# Shaping a nanobody against the bacterial protein LFE_0963

The target is the putative regulatory protein LFE_0963: MSSRTQAFVNIGLGNVVAMGHIISIVGVNSAPVRRMREAAQEKNLLIDASEGRRTRSVIIMDSGHIILSALQPETLGNRMNGREEDSDAGDSE

The starting binder is a nanobody of 115 residues: QLQLVESGGGLVQAGGSMRLSCAASRNVADFAMGWHRQAPGKQRELVAKIFDVFTSYADSVKGRFTISRDNTKNTVYLQMNSLKVEDTAVYYCAAYTGPPAGRYWGQGTQVTVSS

Co-folded model of the target and the binder:
């Protein structure tokens, strides 16, 4: 795996996130995730990067931000591991 | 102001176990918390982070180290098992406070693993 300065991952629709600040990328269907989304919304720390598309991933940041993406967790994981080219064209997933 | 105080470090034989504690001076239940370490001559590196029930670990410590927290005591723990000489470092507790991202550090606690 190559070394990268200020490594970022494309989370869909032209949005990027600093990988070093990601705690976890999880699916949308659990009580802890719903609790964290609600708390982040109340604190104005919820960022909706799915842009009206179906949310498929919840990205948990060490800053307390919760970021919603339309990409599958597996897709984001592969991008972070360097197994998949980032794409800025509309996401199919 | 938030103050973080680490404890539990010391000398331990390779293969042994040790638990570090980080006491926070204020309620930190809503913050992500973490442990970092700095070995002699190296840059400080992330070891583990926790936010609510979610955790992440550096590859070098996965399966051996466990981060946990007790919010009633405003304390974060690092359970270190199967210690290796390479784990020798000063271990720092960190709190990650909201945007613009602030970070608070403790003073550090020395962990020395002897062969």
């Amino acid at each position: 795996m190559s070394s990268r300065t200020q490594a970022f991952v494309n989370i869909g629709l032209g949005n990027v996130v600093a990988m070093g600040h990601i705690i976890s990328i999880v699916g949308v269907n659990s009580a802890p995730v719903r609790r964290m989304r609600e708390a982040a919304q109340e604190k104005n720390l919820l960022i909706d990067a799915s842009e009206g598309r179906r949310t498929r991933s919840v990205i948990i940041m060490d800053s307390g931000h919760i970021i919603l993406s339309a990409l599958q967790p597996e897709t984001l994981g592969n991008r972070m591991n360097g197994r998949e080219e980032d794409s800025d064209a509309g996401d199919s997933e | 102001q938030l103050q973080l105080v680490e404890s539990g470090g010391g000398l331990v034989q390779a293969g042994g176990s040790m638990r570090l504690s980080c006491a926070a001076s204020r309620n930190v239940a809503d913050f992500a918390m973490g442990w970092h370490r700095q070995a002699p001559g190296k840059q400080r590196e992330l070891v583990a982070k926790i936010f609510d029930v979610f955790t992440s670990y550096a590859d070098s410590v996965k399966g051996r180290f466990t981060i946990s927290r007790d919010n009633t005591k405003n304390t974060v723990y690092l359970q270190m098992n199967s210690l290796k000489v390479e784990d020798t470092a000063v271990y720092y507790c960190a709190a990650y406070t909201g945007p613009p991202a602030g970070r608070y550090w403790g003073q550090g606690t020395q962990v020395t693993v002897s062969s």

Numbering runs sequentially along each chain and follows no antibody scheme. All structures and effects on binding described here come from computer prediction, with no laboratory measurement behind them.

The site combines a hydrophobic patch, including target I23, V26, P32, M36 and I60, with the charged target residues R35, K43 and D62. The starting nanobody meets it mainly through CDR2, the second of its three binding loops, with help from CDR1 and CDR3. Each mutant is built from the best design so far and compared with it, and every swap is in the binder.

## The loops around target D62 and I23

The first mutant is A32S+I50L+S56G+Y96F. Binder A32 and Y96 rest against target D62, while S56 lies against target I23 and I50 only grazes it. The mutant is predicted to bind worse than the start. It has no reliable pose on the target, so contacts cannot show which swap is responsible.

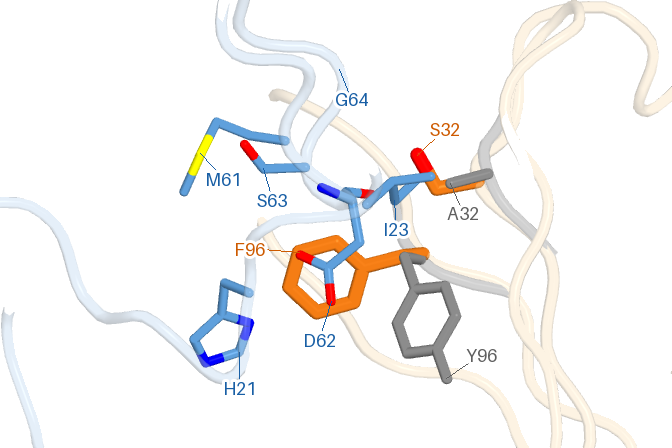
Y96F and A32S are overlaid on the earlier pose near target H21, I23 and D62, with old side chains gray, new ones orange and target residues blue. Dashes in these pictures mark polar contacts in a single prediction; only those that persist from model to model count as bonds in the text.

In D30G+A32S+F54Y+S56D, the changes at 32 and 56 accompany swaps at D30, which forms a salt bridge with target K43, and F54, which covers the hydrophobic patch. This combination comes out behind in the prediction. Its placement is uncertain, but losing a charge pair and bringing polar groups near the patch could both be costly.

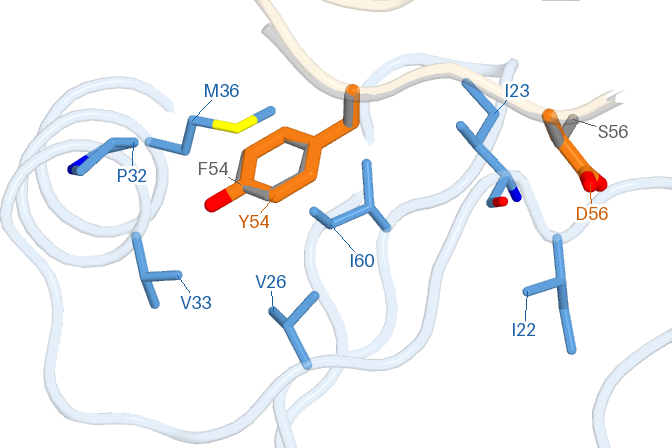
F54Y and S56D are overlaid on the earlier pose beside target I23, V26, M36 and I60.

## The helix at target P32 and its surroundings

V53T alters a CDR2 valine that leans on target P32. The swap is predicted to diminish binding, and no dependable pose emerges. Threonine has nearly the shape of valine with a hydroxyl in place of a methyl, which suggests that a nonpolar neighbor suits the proline ring.

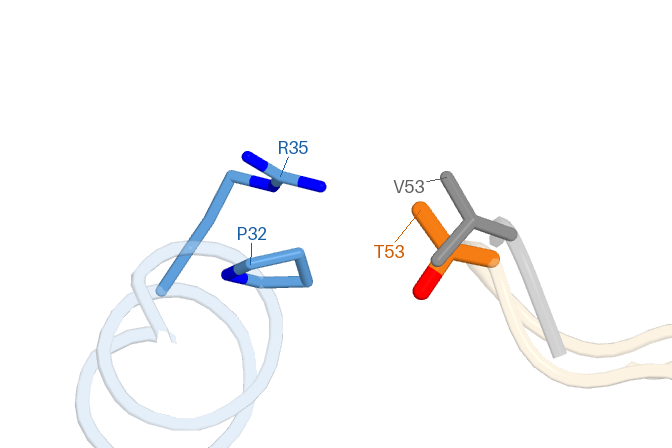
V53T is superimposed on the earlier pose next to target P32 and R35.

F51L+V53S+S56D+P99I changes the partners of target P32 and I23 again. It also replaces F51, which nestles among target I23, M36, I60 and G64, and P99, which brushes target H65. Predicted binding is worse. The complex is too uncertain to read, though serine at 53 may share threonine's drawback.

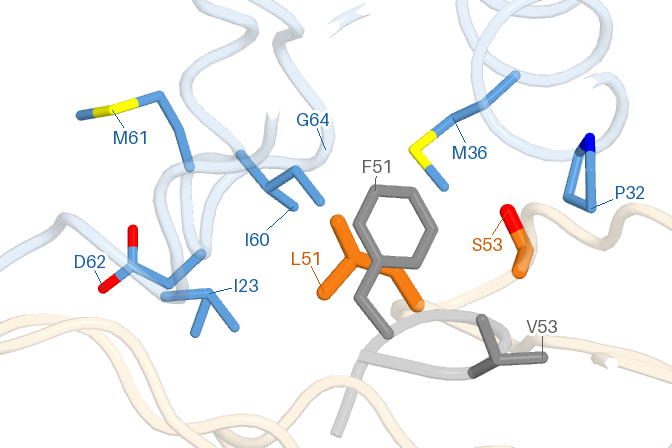
F51L and V53S appear with target I23, P32, M36 and I60.

A32S now appears alone, at the CDR1 alanine that touches target D62. It comes out behind in the prediction, without a trustworthy pose. One possibility is that the space beside the aspartate has no room for an added hydroxyl.

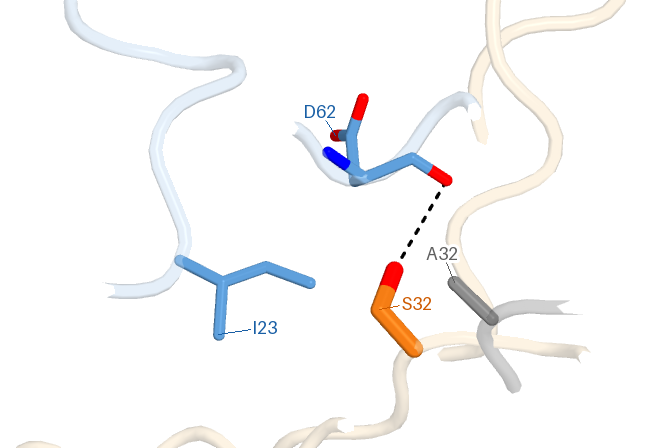
A32S is shown near target I23 and D62.

## The charge pairs at target R35 and D62

M33L+F51L+D52Y+P99I repeats the swaps at 51 and 99. Of the other binder residues, M33 has no lasting target contact, whereas D52 forms a salt bridge with target R35 and touches M36. Together the swaps are predicted to diminish binding. The pose is unresolved, and the missing negative charge is only one candidate cause.

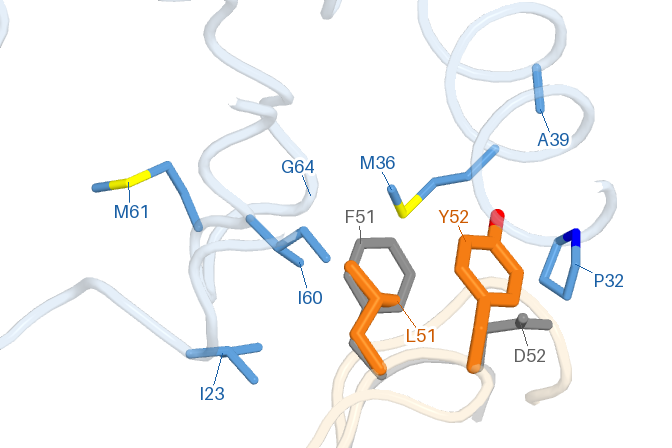
F51L and D52Y are drawn with target I23, P32, M36 and A39.

D52M changes only that partner of target R35 and M36. This mutant is predicted to bind worse and cannot be placed reliably. Methionine could offer hydrophobic contact but cannot pair with arginine, so the charge is probably what matters here.

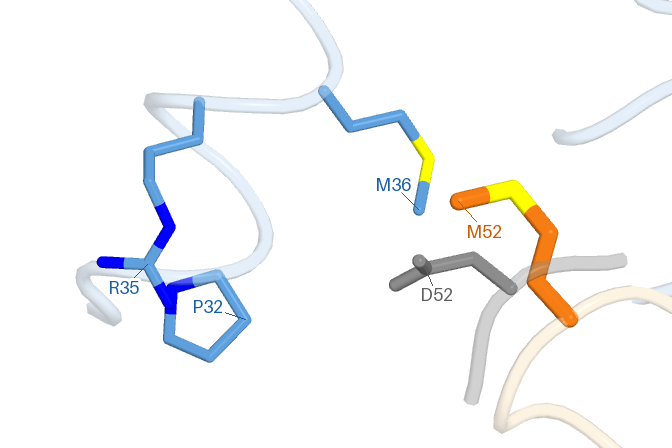
D52M is shown beside target P32, R35 and M36.

K49Y replaces a lysine that forms a salt bridge with target D62, hydrogen-bonds to the backbone of G20 and lies along I23. The prediction puts it behind, with no settled pose. A rigid, neutral tyrosine likely cannot stand in for a flexible chain with a charged tip. The starting nanobody remains the best design so far.

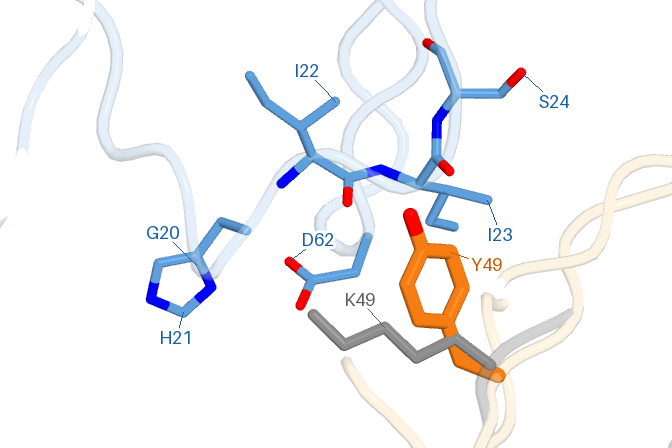
K49Y is overlaid on the earlier pose near target G20, I23 and D62.

## The hydrophobic patch and the backbone beside it

F54I exchanges the ring that spans target S24, V26, P32, M36 and I60 for a branched side chain. It is predicted to diminish binding. No clear pose results, but hydrophobicity alone seems insufficient, and the ring's breadth may be needed.

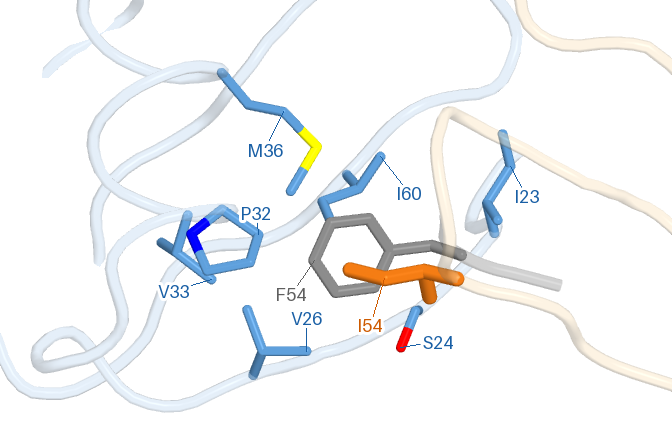
F54I appears among target S24, V26, P32, M36 and I60.

S56R lengthens the small side chain that lies against target I23. This swap is predicted to boost binding and is carried forward. Arginine keeps the I23 contact and adds hydrogen bonds to the backbone of target M19 and I22. Its reach and its hydrogen-bond donors probably let it engage carbonyls that serine leaves unused.

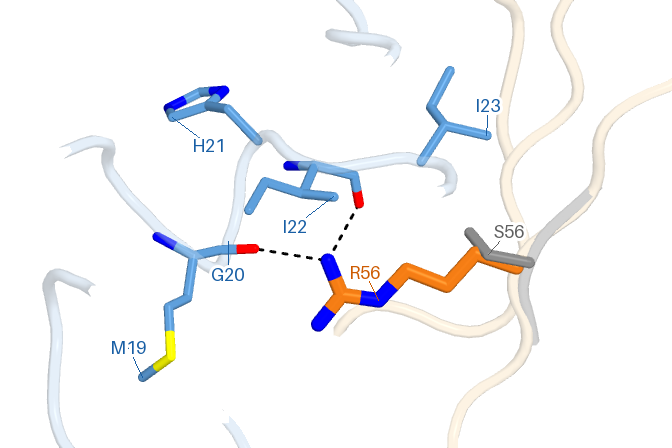
S56R is shown with target M19, I22 and I23.

## CDR3 and the hydrophobic contacts of CDR2

A101P changes a CDR3 residue that makes no consistent contact with the target. It comes out ahead in the prediction and joins S56R in the best design so far. The proline has no stable target contact either, but nearby binder P99 now rests on target L45. Because proline restricts the backbone, it may act indirectly by shaping the loop.

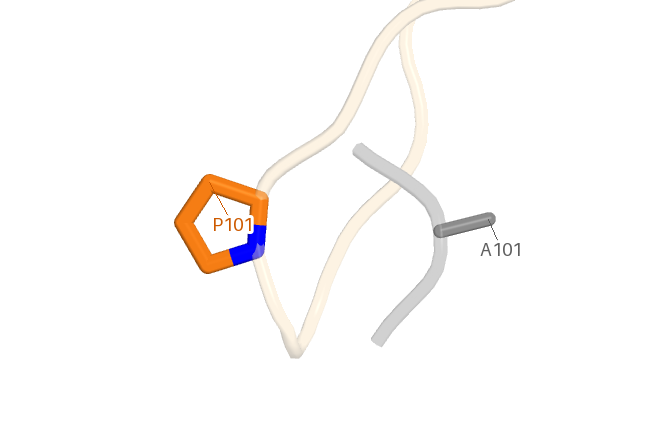
A101P is shown with the old binder overlaid on the new pose and no target residue close enough to draw.

F31Y+F51L+V53S+R56S alters F31, which has no regular target partner, F51 on the patch, V53 at target P32, and R56 with its backbone hydrogen bonds. The mutant is predicted to bind far worse and lacks a credible pose. Losing the arginine and making position 53 polar are both plausible causes, given the earlier single swaps.

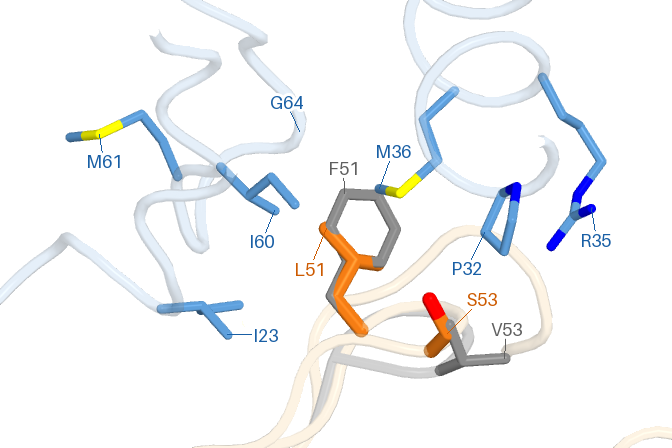
F51L and V53S are superimposed on the earlier pose near target I23, P32, M36 and I60.

F51L+G98S+P99I+R103V combines the swap at 51 on the patch with changes in CDR3. There, G98 skims target S63, P99 rests on target L45 and H65, and R103 grazes target H21. Predicted to bind better, this mutant becomes the best design so far.

Binder S98 now hydrogen-bonds to the backbone of target S63 and touches L45, while I99 keeps L45 but not H65, and V103 has no steady partner. L51 retains target I23 and M36 while giving up I60 and G64, and binder D52 loses its contact with M36. The contacts of S98 may outweigh these losses, but no swap is tested alone, so the credit belongs to the group.

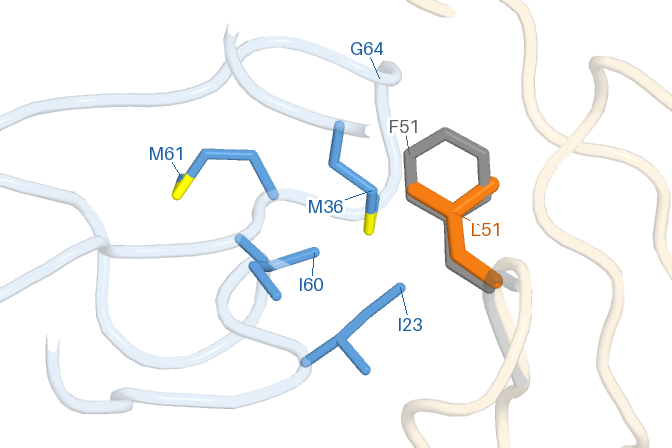
F51L is drawn with target I23, M36, I60 and G64.

## CDR2 from target M19 to M36

R56S puts serine back in place of the arginine that bonds to the backbone of target M19 and I22 and touches I23. It comes out far behind in the prediction. Serine keeps only the I23 contact, which supports the idea that arginine's value lies in those hydrogen bonds.

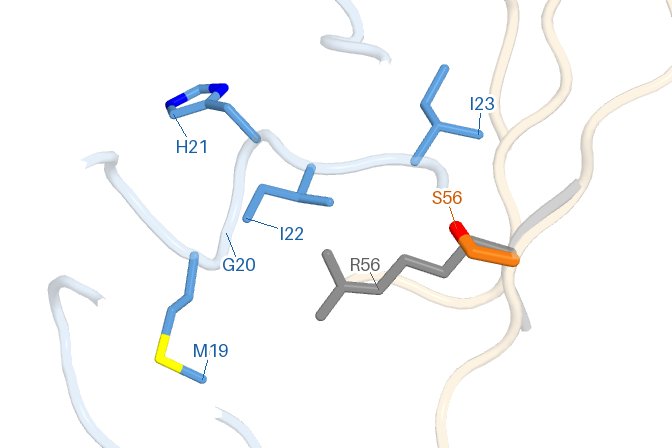
R56S appears beside target M19, I22 and I23.

D52I replaces the aspartate paired with target R35. The swap is predicted to diminish binding sharply and leaves the pose in doubt. As with methionine and tyrosine here, the loss of negative charge is a likely reason.

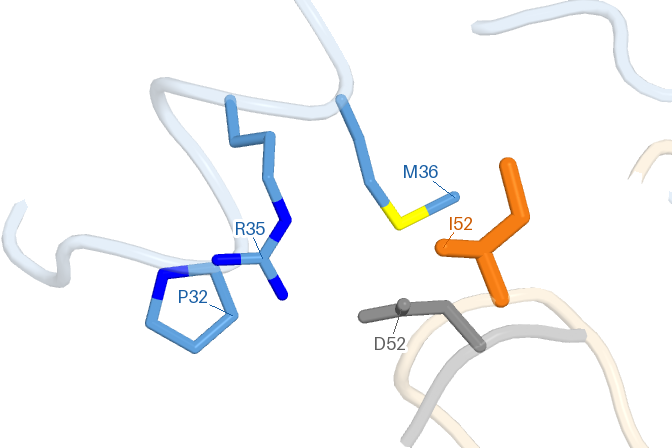
D52I is overlaid on the earlier pose near target P32, R35 and M36.

F54L removes the ring that at this stage touches target S24, V26, P32, V33, M36 and I60. Predicted binding is much worse. Leucine reaches only M36 and I60, and binder L51 loses its own contact with M36. Like isoleucine, leucine appears too small to cover the patch.

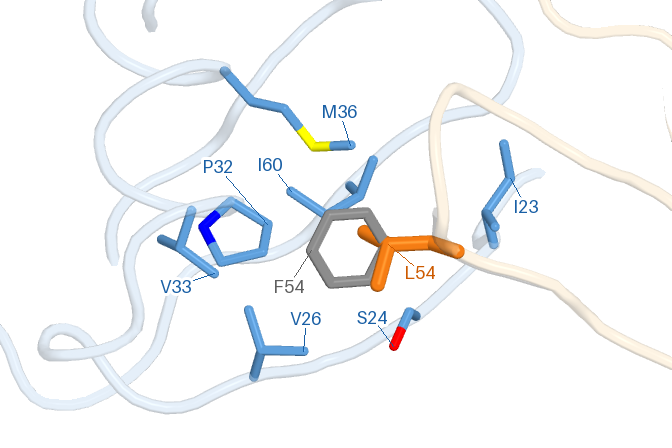
F54L is shown among target S24, V26, P32, V33, M36 and I60.

## The whole interface

The best design overall carries F51L+S56R+G98S+P99I+A101P+R103V. It is predicted to bind far better than the start, although confidence in its modelled interface is only moderate.

Its sequence is: QLQLVESGGGLVQAGGSMRLSCAASRNVADFAMGWHRQAPGKQRELVAKILDVFTRYADSVKGRFTISRDNTKNTVYLQMNSLKVEDTAVYYCAAYTSIPPGVYWGQGTQVTVSS

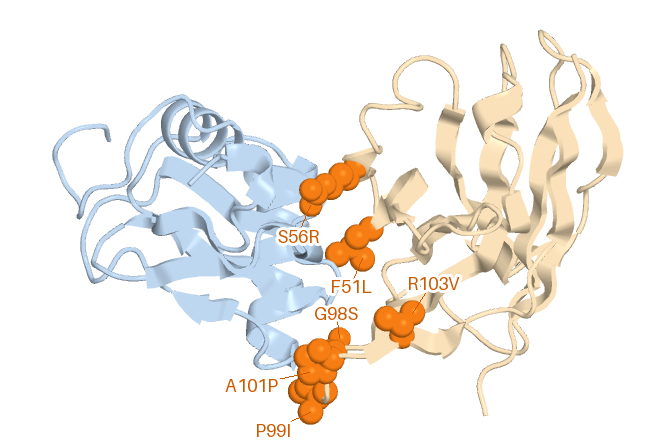
The final complex shows the target in pale blue and the binder in pale orange, with side chains that differ from the start as orange spheres.

The predictions favor a binder whose CDR2 covers the hydrophobic patch and anchors it with polar contacts. That means a broad phenylalanine ring at 54, a nonpolar valine at 53 and a hydrophobic residue at 51, where leucine serves in the company of the CDR3 swaps. Around these, binder K49 and D52 complement the charges of target D62 and R35, and the long side chain of R56 reaches the backbone of target M19 and I22.

In the other loops, the predictions favor a small alanine at 32, proline at 101 and, as part of a group of swaps, S98 and I99 against target L45. Binder D30 and Y96 keep their contacts with target K43 and D62, though neither is tested alone. The changes to avoid, by the same predictions, are adding a hydroxyl at 32 or 53, removing the charge at 49 or 52, trading the ring at 54 for a smaller aliphatic side chain, and shortening R56 to serine.